The starting design is an 82-residue minibinder that rests mainly by its second helix on a bacterial Primase C-terminal 2 domain-containing protein.

Target sequence: MTFNEYKLSLSQNSPPKNLNDLLIALWYDAKGDPSTDEASWDKVHKITQDISGKDAAWVHAYLHRKEGDSGNASYWYSRAGKQFSNKTLDEEWEEIVKALLNR

Starting design: SPALDRRLDELILENERLIAAMKRNPGDVEAHEPKYMDQKGALFRLRRMDRAAGNSTEATRRRLAEAQKLLDEAEAILEELQ

The two are predicted to dock like this:
């Protein structure tokens, strides 16, 4: 599926079928605000908490940067093998989604 | 709020489980540290949600203090293991 199709899917009530779990987590993150929406927070955290690897670490880093938890974000950027991002949150979300869609 | 207190009770339970796991398997630092970081981040978020709501209750403040106490204990254990 293309990035434009993924982004357009945010108008639906549920994520597209056949997405990997990290893409599902980023879909719920974009759909709601996990910092104030319990249902969105719960879905994102349940999906990501048991996933390992550099892509998962990058998603963790983004989510913690979005929350303003820069110490935690720094830990996860290091686990992802990346520097702390200087992009806007929207730009980094797009970067991660595009990277995951091309895996 | 009742939803916030429920999430804090869940976090407290997870803190206790992590501390127990660290005591049971002290050599498994690489498994413990990411869980500690996740729990630290969860408390950070819950504190922010409580502040944004602007109507913190004694029940919520007690839970925040308990979660913090457990995270401090987990941190101390991790420092000794490393």

Along binder helix 2, E33 and M37 lie against target Y75, with M37 also meeting target N72. Binder F44 covers the target loop at G68 and D69, while binder R45 leans on target W41 and joins binder R48 in pairing with target E67. From helix 1, R7 reaches target E38. All structures and binding outcomes here come from computation, not measurement. Each mutant is built on and compared with the current lead, initially this design.

R48K replaces a helix 2 arginine that holds target E67 by a salt bridge and a hydrogen bond to its backbone. The mutant is a better predicted binder and becomes the current lead. Lysine keeps just the hydrogen bond, so the contacts do not explain the gain.

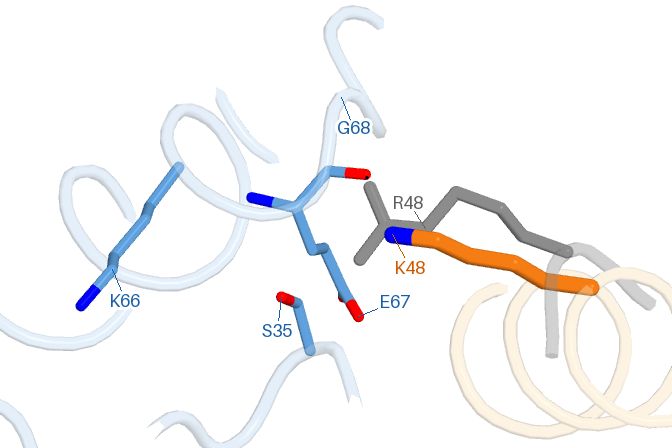
R48K near target E67 and G68, with the old side chain gray, the new one orange and target residues blue. Here and below, any dashes link polar atoms that lie close in one sampled model; the description keeps to bonds found in a majority of the models.

R7F and P34E come together. In the current lead, R7 pairs with target E38 and D42, while P34 on helix 2 only grazes target Y75, W76 and R79. The pair comes out ahead in the prediction, and both substitutions are kept. Phenylalanine lies against target E38, W41 and D42, and glutamate meets target W76 and forms a salt bridge with R79. Either the added packing or the new charge pair could be responsible.

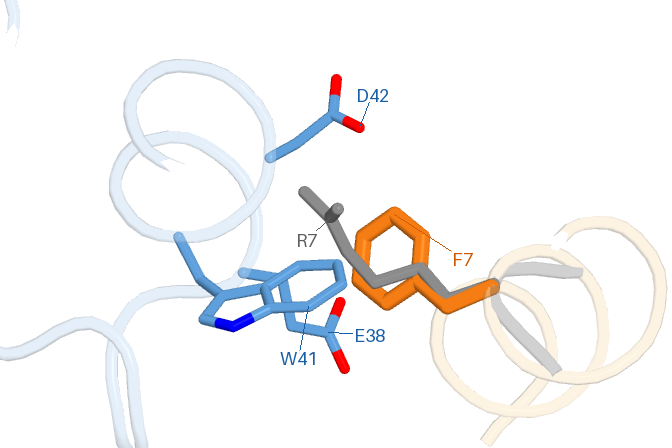
R7F beside target E38, W41 and D42, with the old binder laid onto the new pose.

L46Y puts a tyrosine where a helix 2 leucine touches target W41. This gives a poorer predicted binder. Tyrosine finds no lasting contact, and binder F7 and E10 lose contacts too, suggesting that the larger ring fits badly and disturbs helix 1.

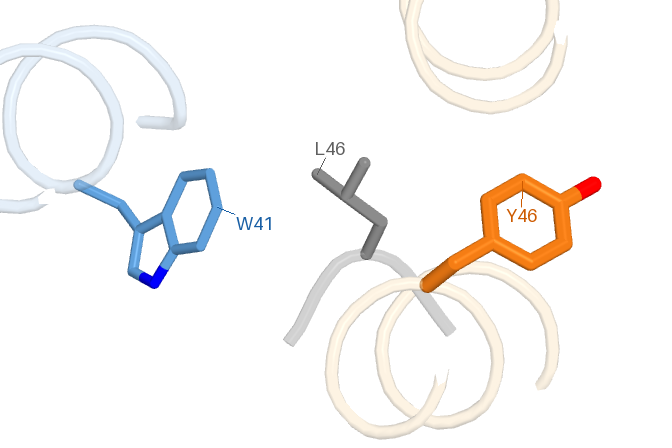
L46Y beside target W41.

F7Y adds a hydroxyl to the ring lying on target E38, W41 and D42, while E33A trims the glutamate on target Y75. In the prediction, this mutant comes out far behind. Tyrosine keeps the packing and adds a hydrogen bond to the backbone of target E38, but alanine hardly reaches Y75. That lost contact may matter, though the two effects cannot be separated.

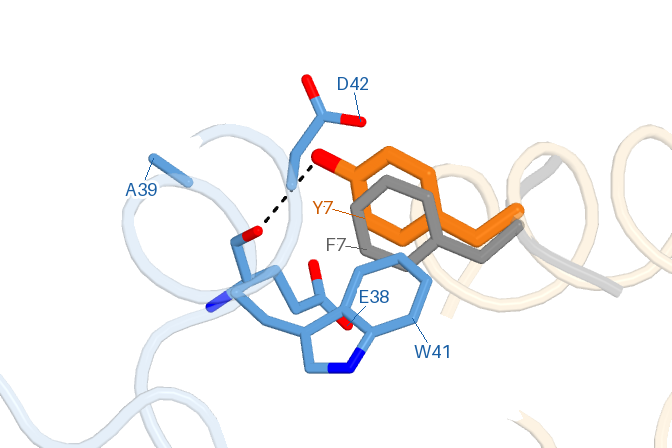
F7Y among target E38, W41 and D42.

G41R places a long, charged side chain at a helix 2 glycine that sits just within reach of target H64, D69 and N72. The result is a much poorer predicted binder. It has no reliable modelled placement, probably because arginine needs more room than this spot offers.

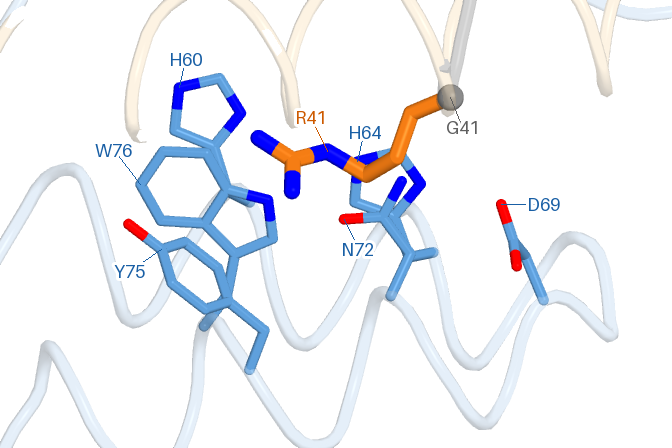
G41R laid onto the earlier design's pose, near target H64, D69 and N72.

D38I exchanges a helix 2 aspartate touching target Q49 for a branched hydrocarbon. The mutant comes out far ahead in the prediction and becomes the current lead. Isoleucine retains Q49 and also reaches target H60 and W76. A nonpolar group likely suits these rings better than a carboxylate, which is costly to remove from water.

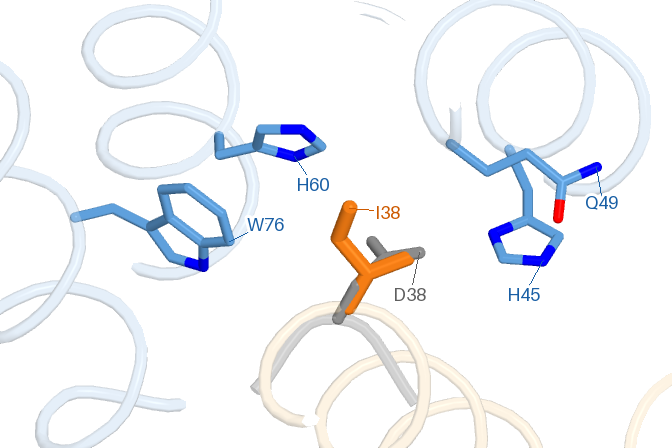
D38I among target Q49, H60 and W76.

E10Y and L46E alter both helices. E10 on helix 1 pairs with target K46 while sitting near the like charge of D42, and binder L46 rests on target W41. Together they make a far poorer predicted binder. No dependable pose emerges, and losing the salt bridge or putting a charge against tryptophan could each contribute.

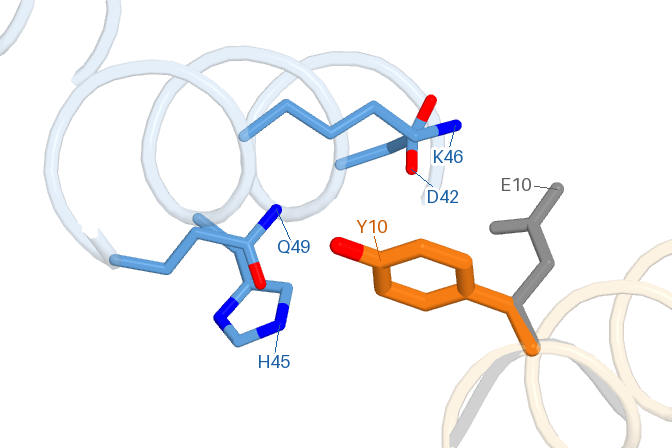
E10Y laid onto the earlier design's pose, near target D42 and K46.

A42Y enlarges a helix 2 alanine that sits against target W41. The prediction puts it behind the current lead. Tyrosine adds packing with target H45 and Q49 and hydrogen bonds to T48 and the Q49 backbone, but binder K35 loses its own bond to Q49. Fitting the ring in may cost more than its contacts return.

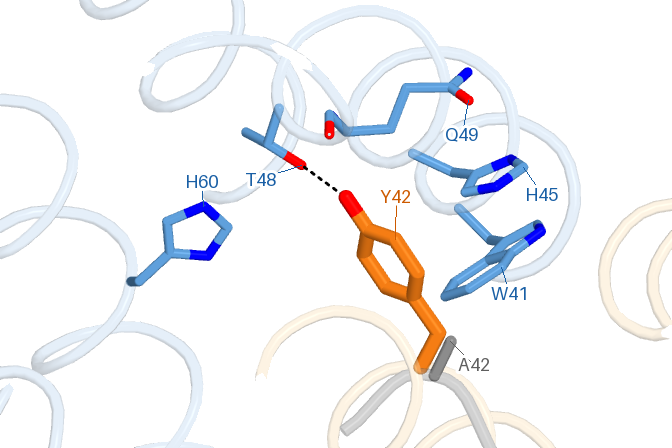
A42Y among target W41, H45, T48 and Q49.

E14Q neutralizes a helix 1 residue that skims target Q49, and A42L changes the same alanine on target W41. This combination comes out far behind in the prediction. Glutamine stays marginal, leucine adds target H45, and binder K35 again loses its bond to Q49. Crowding at position 42 would fit both mutants, although E14Q may share the blame.

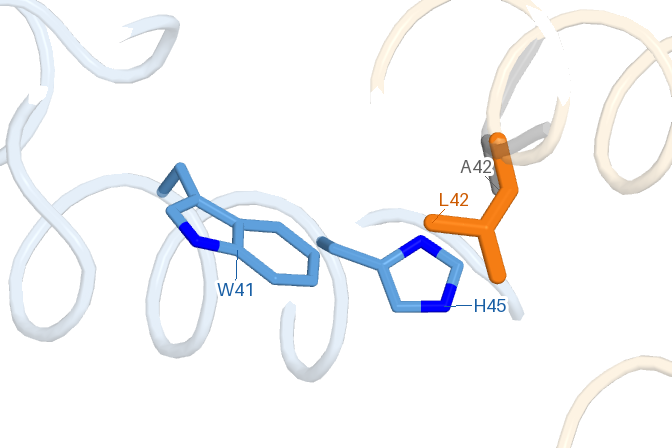
A42L beside target W41 and H45.

L46P swaps the leucine on target W41 for proline. The mutant is a much poorer predicted binder, with no settled position on the target. Proline lacks the backbone hydrogen that helices use for bonding, so it plausibly distorts helix 2 as well as removing the leucine contact.

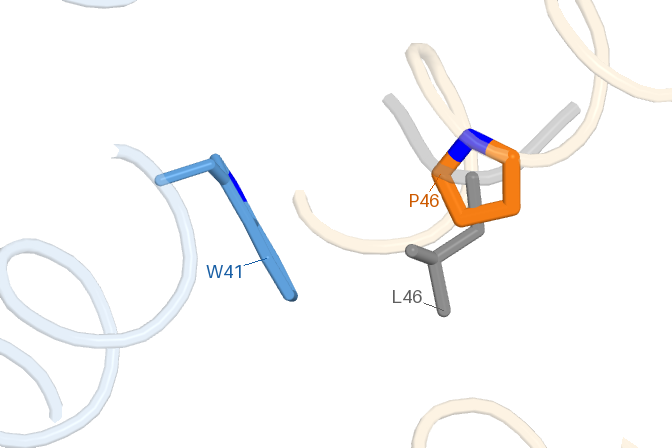
L46P laid onto the earlier design's pose, beside target W41.

E34W and M37F bring two aromatic rings to helix 2, where E34 engages target W76 and R79, and M37 touches target N72, Y75 and W76. Predicted binding is about level, and the current lead stays. Tryptophan spreads onto target S52, G53 and A57 but gives up the R79 salt bridge, while phenylalanine keeps Y75 and W76 but loses N72. Gains and losses may cancel.

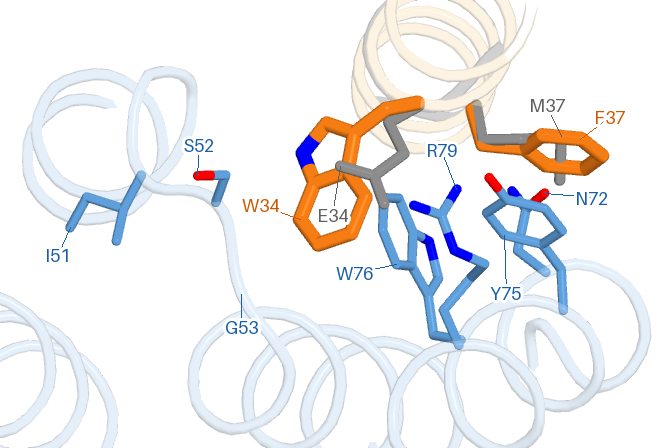
E34W and M37F near target S52, N72, Y75, W76 and R79.

R45S shortens the helix 2 arginine that lies along target W41 and pairs with E67. It falls far behind in the prediction, and the binder cannot be placed with confidence. Serine presumably supplies neither the reach for the ring nor the charge for the acid.

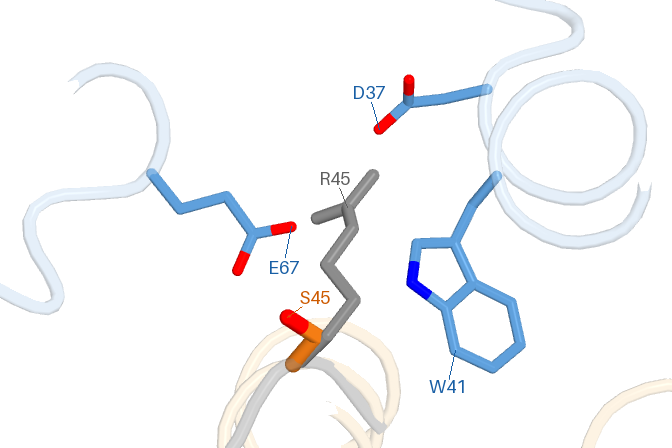
R45S laid onto the earlier design's pose, near target W41 and E67.

M37T replaces the methionine that spans target N72, Y75 and W76 and hydrogen bonds through its backbone to N72. A far poorer predicted binder results, without a well-defined pose. Threonine is probably too short for a surface that both methionine and phenylalanine reach, and it is less suited to a helix.

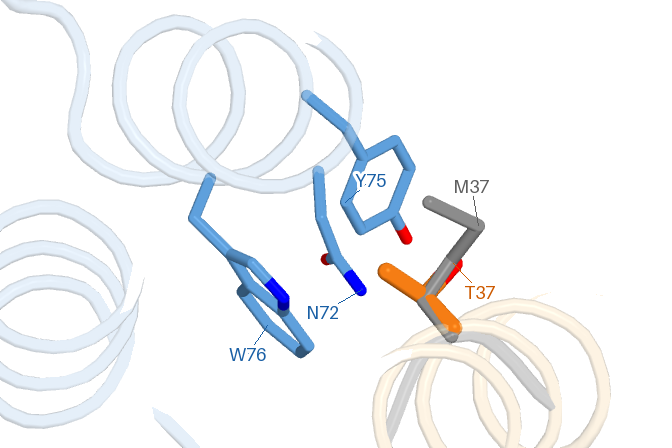
M37T laid onto the earlier design's pose, near target N72, Y75 and W76.

F7I substitutes an aliphatic side chain for the ring on target E38, W41 and D42. The prediction is essentially unchanged, and phenylalanine stays. Isoleucine holds E38 and D42 but not W41, while binder E14 gains a hydrogen bond to target H45. An aromatic ring appears optional here.

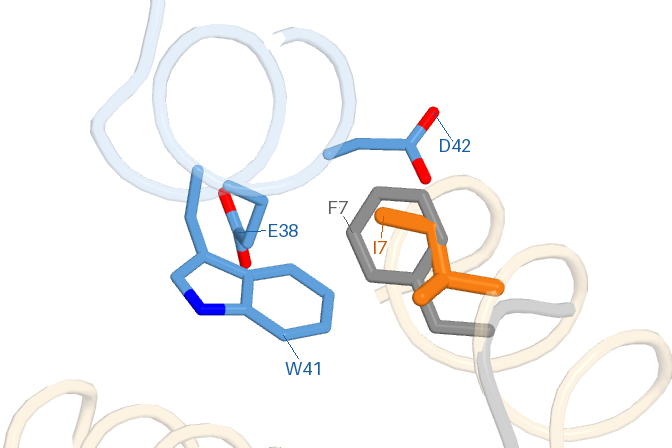
F7I beside target E38, W41 and D42.

E30D takes one carbon from a helix 2 glutamate that forms a salt bridge with target R79. The mutant roughly ties in the prediction and is not kept. Aspartate scarcely reaches R79, so this bridge seems dispensable, perhaps because binder E34 also pairs with that arginine.

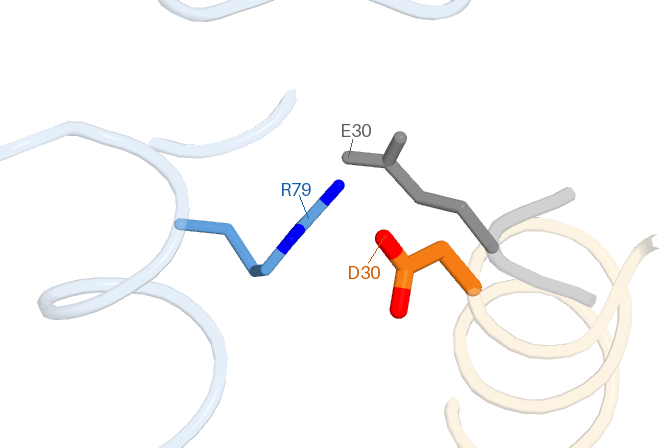
E30D beside target R79.

E33G removes the side chain resting on target Y75. This mutant comes out behind in the prediction. Glycine, like alanine earlier, makes only glancing contact, which suggests that reaching the ring is useful. It may also loosen the helix.

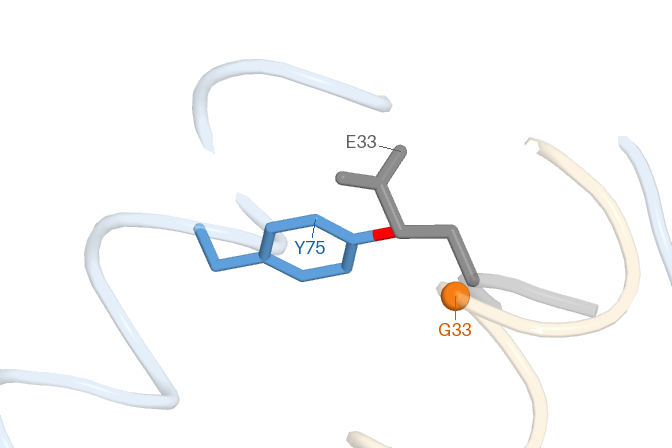
E33G beside target Y75.

The best design overall carries R7F, P34E, D38I and R48K. It is a far better predicted binder than the start, with a confidently modelled interface.

Final design: SPALDRFLDELILENERLIAAMKRNPGDVEAHEEKYMIQKGALFRLRKMDRAAGNSTEATRRRLAEAQKLLDEAEAILEELQ

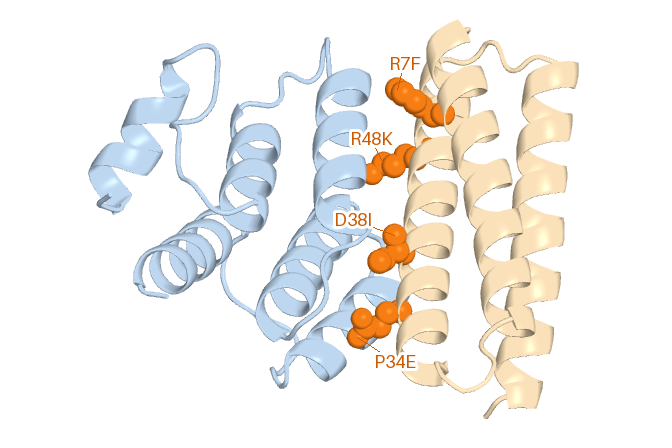
The final complex, with the target pale blue, the binder pale orange and side chains that differ from the start as orange spheres.

The predictions favor a helix that covers the target's aromatic residues with nonpolar side chains and meets nearby charges with their opposites. On the binder, that means isoleucine at 38 against target H60 and W76, a large hydrophobic residue at 37 across Y75 and W76, leucine at 46 on W41, and arginine at 45 spanning W41 and E67. Support comes from lysine at 48 and a side chain at 33 long enough to reach target Y75. Binder position 7 accepts phenylalanine or isoleucine, and glutamate at 34 complements target R79, though it is never tested alone.

The predictions argue against shortening binder residues 33, 37 or 45, putting tyrosine or proline at 46, or adding bulk at 41 and 42, where the small originals fare best even when a larger side chain makes more contacts.